The starting design was a 116-residue nanobody directed at a peptidase M15A C-terminal domain-containing protein from Eubacteriales. All structures and effects described here came from computation, not measurement. Numbering runs sequentially along each chain rather than by an antibody scheme.

Target sequence: MYQVTKNFNLSDNFKIGEFACHDSKKSVVVDRHLVKKLEELRTACGNKSITITSGYRSKEYNDALIKKGLKASPKSNHMLGCAADIKISGMKPEEVAKKAIEVGFRGIGVYDTFTHVDVRYELVNGVQRAYDYWDMRK

Starting nanobody: QVQLVESGGGLVQPGGRLRLSCAASGFDIRKALIQWYRQSPGTERELVAAIIWSIGRIDYGDSVKGRFTISRDNAKTTVYLEMNSLKPEDTATYYCSARMARRQYWGRGTQVTVSS

Predicted starting complex, target first:
């Protein structure tokens, strides 16, 4: 776990600071597969700007969200650095989700104003599910 | 209450066809990932076909691609699996499943037996 003291480029279009936890410590854990898939997603969407609205969440920060009654899981992939909540310029959350499935993200969630994407490593009896999908819109 | 009821299974000769139905109730089908799985004794459940209503995504398992077609009837909230060119290895219990709000719901299954 690292506190962000210098905003390094992780890839052509993503810097480490974009994934930092939204607490005062600004700690960050980012899986390389997440960044690679986000680059692929950007390309698949015509190189439109991708905004990371939530990246890594420390255990403390995630627990605080749960205590406030916000939609956060105690086993969140955000706590592993494997997930991001995103917006893409000019695209509805469901349009982003469709592209994310095509690019090969493993977890895809549609929310009212953003799309959740993650790069799960779990296998079930040596076979990985193609993807998981959920729609949390009102 | 979420409910999924499969029907349309039976005994058929190789090369035959069947149409399975899954009647869904108690949820907004437009928000769900609807899936067909199958399972033979002694094996893991295998994904056969999937449809996400709201985004128009359809997926097929490699072993059934080109032979099976998933579809739906909006007026009756029913999902169909058209099975063509059936083979003995397609013999299994076929389950309809709905994935929504990160929970998985299952029907009781319907038996398909392909035998000469």
């Amino acid at each position: 776990m690292y506190q962000v003291t210098k905003n390094f480029n992780l890839s052509d279009n993503f810097k480490i600071g974009e994934f930092a936890c939204h607490d005062s410590k600004k700690s960050v854990v980012v899986d390389r597969h997440l960044v690679k898939k986000l680059e692929e997603l950007r390309t698949a969407c015509g190189n439109k700007s991708i905004t990371i609205t939530s990246g890594y969440r420390s255990k403390e920060y995630n627990d605080a969200l749960i205590k406030k009654g916000l939609k956060a899981s105690p086993k969140s992939n955000h706590m592993l650095g494997c997930a991001a909540d995103i917006k893409i310029s000019g695209m509805k959350p469901e349009e982003v989700a469709k592209k994310a499935i095509e690019v090969g993200f493993r977890g895809i969630g549609v929310y009212d104003t953003f799309t959740h994407v993650d790069v799960r490593y779990e296998l079930v009896n040596g076979v990985q599910r193609a993807y998981d999908y959920w729609d949390m819109r009102k | 209450q979420v409910q999924l009821v499969e029907s349309g299974g039976g005994l058929v000769q190789p090369g035959g066809r069947l149409r399975l139905s899954c009647a869904a109730s108690g949820f907004d089908i437009r928000k769900a990932l609807i899936q067909w799985y199958r399972q033979s004794p002694g094996t893991e459940r295998e994904l056969v076909a999937a449809i996400i209503w709201s985004i128009g995504r359809i997926d097929y398992g490699d072993s059934v691609k080109g032979r099976f077609t998933i579809s739906r009837d909006n007026a009756k909230t029913t999902v169909y699996l058209e099975m063509n060119s059936l083979k003995p290895e397609d013999t299994a219990t076929y389950y309809c499943s709905a994935r929504m709000a990160r929970r998985q719901y299952w029907g009781r299954g319907t038996q398909v037996t392909v035998s000469s």

The nanobody sat against a short target strand (Asp132 to Asp135), its neighboring loops and a helix. In CDR1, Lys31 lay against target Asp135 and hydrogen-bonded to the Arg137 backbone, while Leu33 touched Tyr133. In CDR2, Ile52, Ser54 and Asp59 engaged target Tyr131 and Tyr133, and Ile55 and Arg57 reached the helix at Lys98 and Ile101. In CDR3, Arg99 formed a salt bridge with target Asp132, and Arg102 rested on Trp134. Framework Glu44 hydrogen-bonded to target Asn125.

Each variant was made from, and compared with, the best design at that point, called the template.

## Variant 1: positions 59 and 99

Leucine in place of Asp59, with phenylalanine in place of Arg99, was predicted to impair binding severely. No reliable pose emerged. Neither hydrophobic side chain could reproduce the hydrogen bond to target Tyr131 or the salt bridge to Asp132, and either loss may have been responsible.

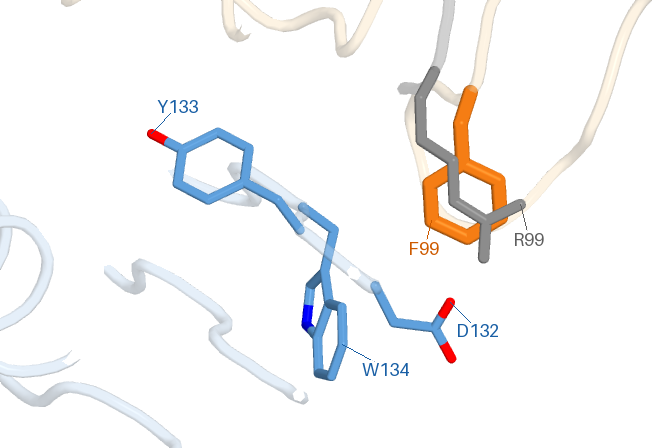
Phenylalanine in place of Arg99 near target Asp132, Tyr133 and Trp134, with the old side chain gray, the new one orange and the target's residues blue. These views use one predicted model apiece and draw its polar contacts as dashes; only those that persist from model to model count as bonds in the text.

## Variant 2: positions 55 and 59

With threonine in place of Ile55 and lysine in place of Asp59, the modeled complex was far less stable. Its geometry was uncertain. Threonine offered less hydrocarbon to pack against target Lys98, while lysine reversed the charge beside Tyr131 and could not accept its hydrogen bond.

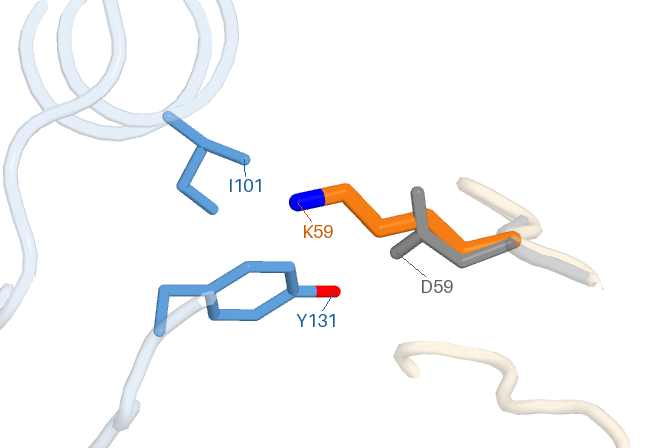
Lysine in place of Asp59, laid onto the template's pose, near target Ile101 and Tyr131.

## Variant 3: position 31

Arginine in place of Lys31 tightened the predicted hold on the target, and this variant became the template. Arginine kept the packing on target Asp135 and the hydrogen bond to the Arg137 backbone, and added a salt bridge to Asp135. Its broad guanidinium group can serve several partners at once, which apparently outweighed its proximity to the positive Arg137 side chain.

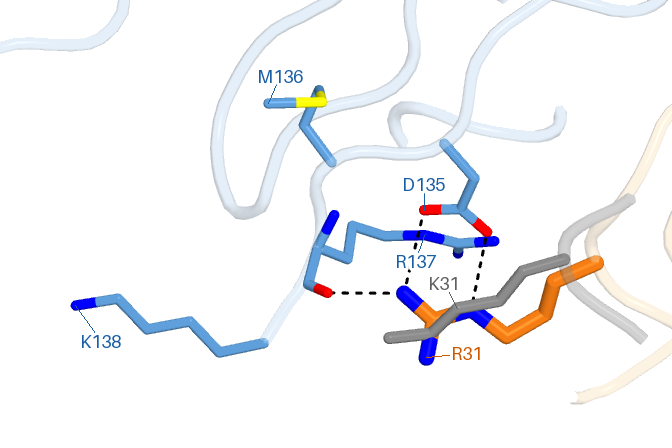
Arginine in place of Lys31 beside target Asp135 and Arg137.

## Variant 4: positions 31, 52, 57 and 59

Modeling suggested that the binder lost much of its affinity with glutamine in place of Arg31, leucine in place of Ile52, lysine in place of Arg57 and asparagine in place of Asp59. It could not be placed with confidence. The mutations were individually modest, but they removed the charge facing target Asp135 and altered the partners of Tyr131, Tyr133 and Ile101 all at once.

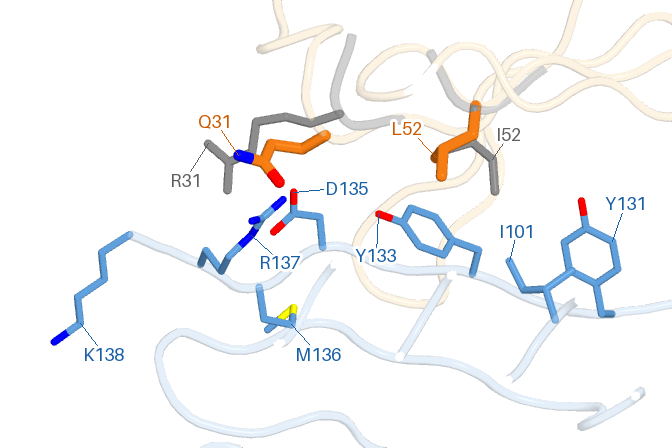
Glutamine in place of Arg31 and leucine in place of Ile52, laid onto the template's pose, near target Tyr131, Tyr133, Asp135 and Arg137.

## Variant 5: position 54

Introducing alanine in place of Ser54 lowered predicted binding. Serine had only grazed target Tyr133, and alanine made similarly faint contact with Glu94. These contacts explained little, although the serine hydroxyl, which bonded to Tyr133 in the starting design, may have remained useful.

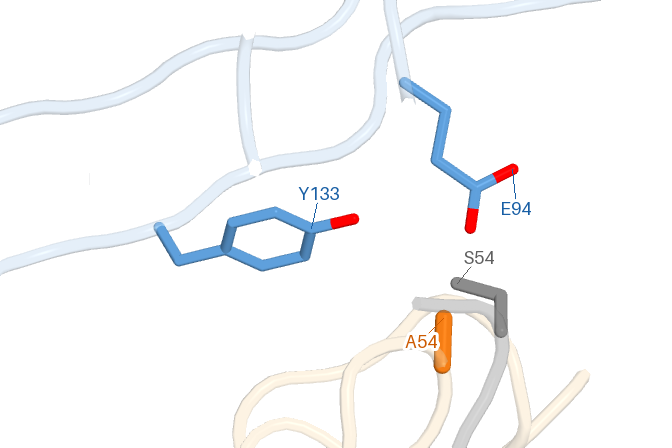
Alanine in place of Ser54 near target Glu94 and Tyr133.

## Variant 6: positions 31 and 102

Per the model, binding fell sharply with isoleucine in place of Arg31 and glycine in place of Arg102. No dependable pose was obtained. Isoleucine could not form polar bonds with target Asp135 or Arg137, and glycine had no side chain to lay across Trp134 and Met136.

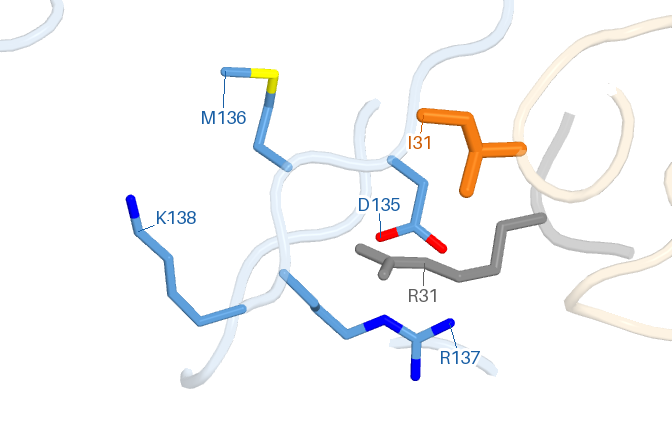
Isoleucine in place of Arg31 near target Asp135 and Arg137.

## Variant 7: position 52

Tyrosine in place of Ile52 was a large predicted impairment. This mutation alone left the pose unresolved. Isoleucine had fitted against both target Tyr131 and Tyr133, and a third aromatic ring was probably too bulky for that space.

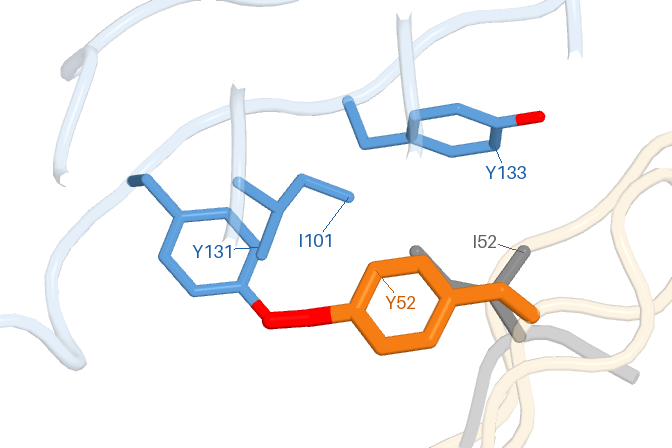
Tyrosine in place of Ile52 near target Ile101, Tyr131 and Tyr133.

## Variant 8: positions 32 and 100

With valine in place of Ala32 and isoleucine in place of Met100, the computed complex was more stable, and both mutations passed into the template. Neither position made steady contact with the target before or after, but the pose shifted. Binder Arg102 gained a salt bridge to target Asp132 while approaching the like charge of Arg120, and binder Leu33 left Tyr133. The β-branched side chains may have acted indirectly, by shaping CDR1 and CDR3.

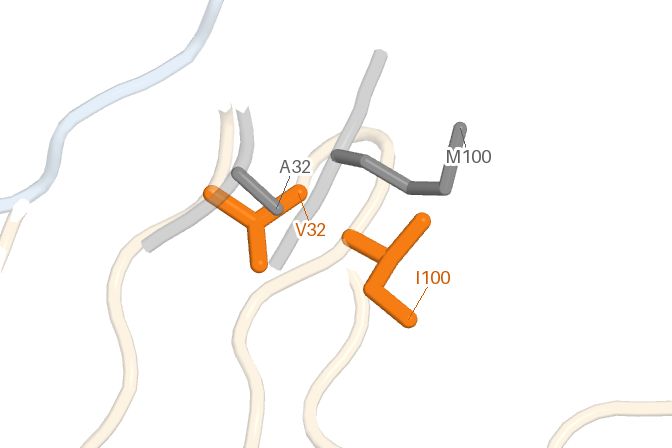
Valine in place of Ala32 and isoleucine in place of Met100, with no target residue close enough to be drawn.

## Variant 9: positions 53, 57, 101 and 102

Isoleucine in place of Trp53, histidine in place of Arg57, asparagine in place of Ala101 and lysine in place of Arg102 together tightened the predicted hold. All four were carried forward.

Positions 53 and 101 had no steady target contact. Histidine preserved the packing on target Ile101, and lysine stayed on Trp134 but gave up the salt bridge to Asp132. Elsewhere, binder Ile55 gained contact with target Ala97, the Gly56 backbone hydrogen-bonded to target Lys98, and Arg31 packed on Asp135 while escaping the charge of Arg137. Closer seating on the helix may explain the gain, which could not be assigned to one mutation.

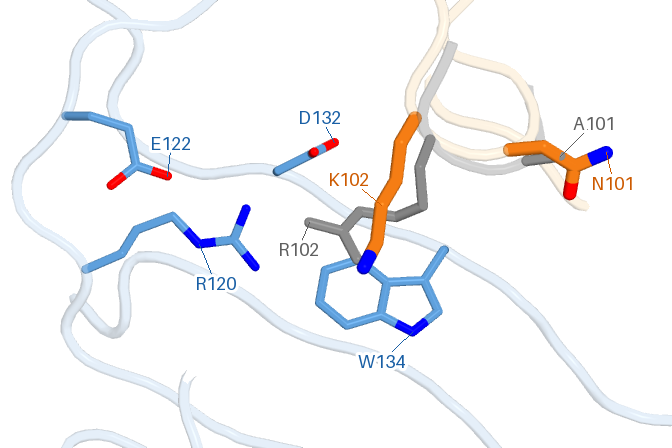
Lysine in place of Arg102 and asparagine in place of Ala101 near target Arg120, Asp132 and Trp134.

## Variant 10: positions 55 and 59

Modeling indicated a large loss of affinity with alanine in place of Ile55 and glutamine in place of Asp59. Isoleucine had packed against target Glu94, Ala97, Lys98 and Tyr133, whereas alanine only brushed Lys98, and the neighboring Gly56 hydrogen bond disappeared. Glutamine touched target Tyr131 without bonding to it. Binder His57 took over that bond, evidently without making up the difference.

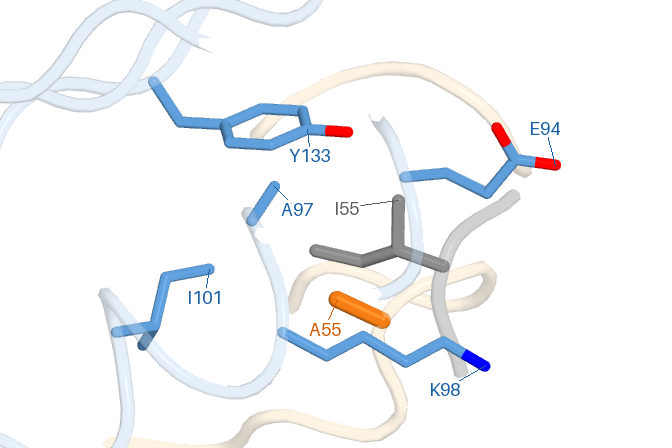
Alanine in place of Ile55 near target Glu94, Ala97, Lys98 and Tyr133.

## Variant 11: positions 31 and 54

Introducing leucine in place of Arg31 and aspartate in place of Ser54 was expected to lower binding greatly. Leucine still touched target Asp135 but lost both the salt bridge and the hydrogen bond to the Arg137 backbone. Aspartate bonded to target Tyr133 and paired with Arg137, yet lay near the negative Asp135, and binder Lys102 left Trp134. Exchanging a positive partner of Asp135 for a negative neighbor plausibly outweighed the new bonds.

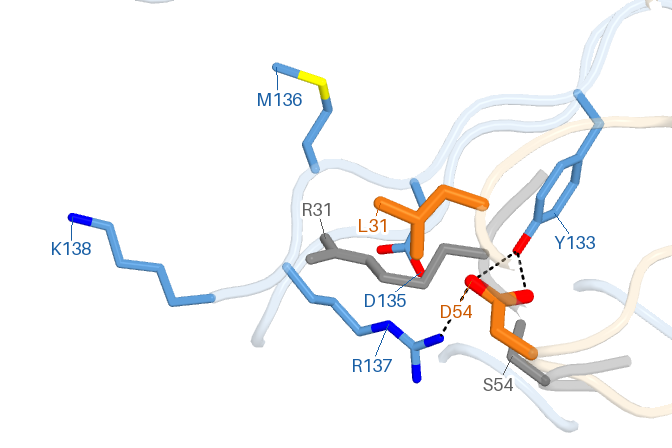
Leucine in place of Arg31 and aspartate in place of Ser54 near target Tyr133, Asp135 and Arg137.

## Variant 12: position 56

Computed binding moved steeply downward with leucine in place of Gly56. The backbone hydrogen bond to target Lys98 survived, and binder His57 gained one to Tyr131, so the contacts did not account for the result. CDR2 may need a backbone conformation here that glycine adopts more easily.

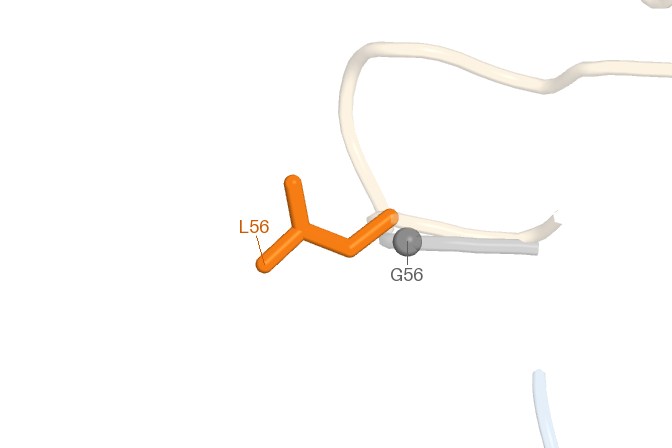
Leucine in place of Gly56, with no target residue close enough to be drawn.

## Variant 13: positions 59 and 104

Methionine in place of Asp59, with aspartate in place of Gln104, probably impaired binding, according to the prediction. Hydrogen bonds from these positions to target Tyr131 and Asn125, respectively, gave way to simple packing. Binder His57 again bonded to Tyr131, while Ile55 lost contact with Ala97. Both target side chains can form hydrogen bonds, and mere proximity appeared a poor substitute.

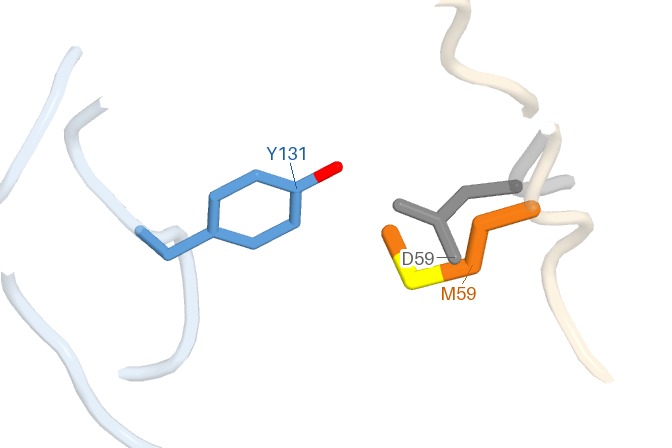
Methionine in place of Asp59 beside target Tyr131.

## Variant 14: position 55

With tryptophan in place of Ile55, the complex was predicted to be less stable. The ring reached target Lys98 and Ile101 but abandoned Glu94, Ala97 and Tyr133. Binder Arg31 gained hydrogen bonds to the Asp135 backbone, but Gly56 lost its bond to Lys98 and Lys102 left Trp134. Tryptophan seemed too large to settle between helix and strand as isoleucine had.

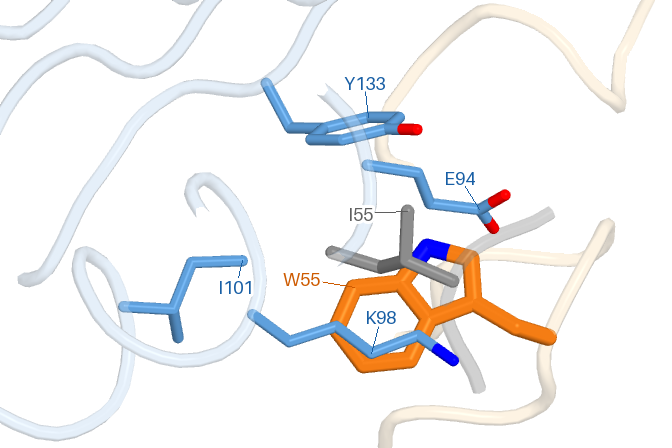
Tryptophan in place of Ile55, with the old binder laid onto the new pose, near target Glu94, Lys98, Ile101 and Tyr133.

## Variant 15: position 33

Phenylalanine in place of Leu33 loosened the modeled hold on the target. Leucine had touched only target Tyr131, while phenylalanine also reached Tyr133, and binder His57 gained a bond to Tyr131. However, binder Ile55 lost its packing on Ala97 and Tyr133, suggesting that the larger ring displaced a more valuable contact.

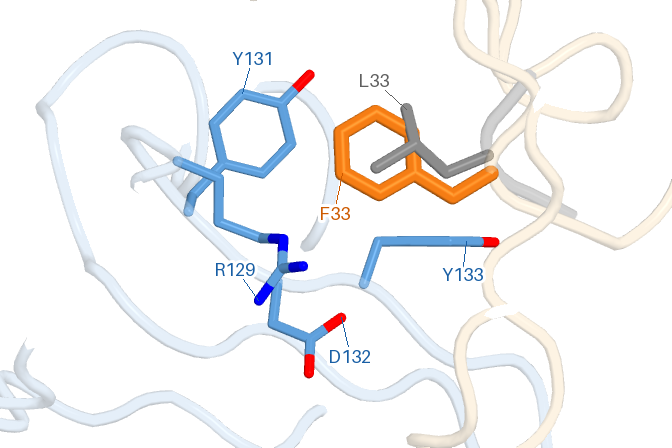
Phenylalanine in place of Leu33 near target Tyr131 and Tyr133.

## The final design and what the target favors

Variant 9 was the best design overall, with a confidently modeled interface and far better predicted binding than the start. It combined the mutations of variants 3, 8 and 9.

Final nanobody: QVQLVESGGGLVQPGGRLRLSCAASGFDIRRVLIQWYRQSPGTERELVAAIIISIGHIDYGDSVKGRFTISRDNAKTTVYLEMNSLKPEDTATYYCSARINKRQYWGRGTQVTVSS

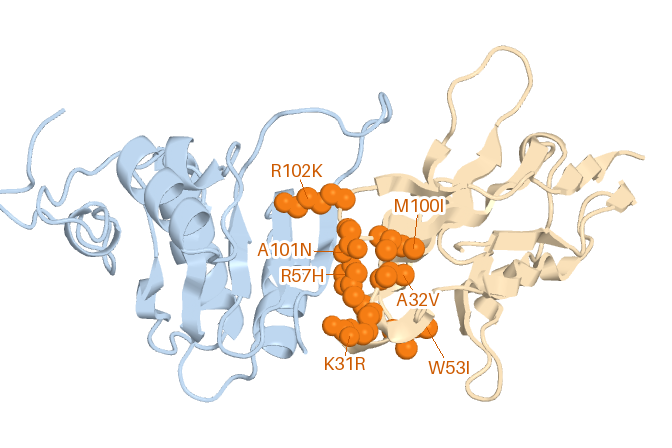
The whole final complex, with the target pale blue, the binder pale orange and the side chains that differ from the start as orange spheres.

The predictions favored medium-sized aliphatic side chains around target Tyr131, Tyr133 and the adjacent helix, supplied by binder Leu33, Ile52 and Ile55. An aromatic residue at any one of these positions was unfavorable, even where it added a contact. Glycine at binder position 56 and serine at 54 were also preferred to the single replacements tested.

Among polar contacts, the clearest preference was for arginine at binder position 31, facing target Asp135 and the Arg137 backbone. The final design also paired binder Asp59 with Tyr131, Arg99 with Asp132 and Gln104 with Asn125, and rested His57 on Ile101 and Lys102 on Trp134. Every variant that replaced Asp59 fared worse, although that position, like the other four, was never changed alone.

The predictions thus favored keeping positive partners for the target's two strand aspartates, preserving the hydrogen bonds, and avoiding extra bulk near the tyrosines. They also suggested that loop positions with no steady target contact, such as 32 and 100, could improve how the binder sat.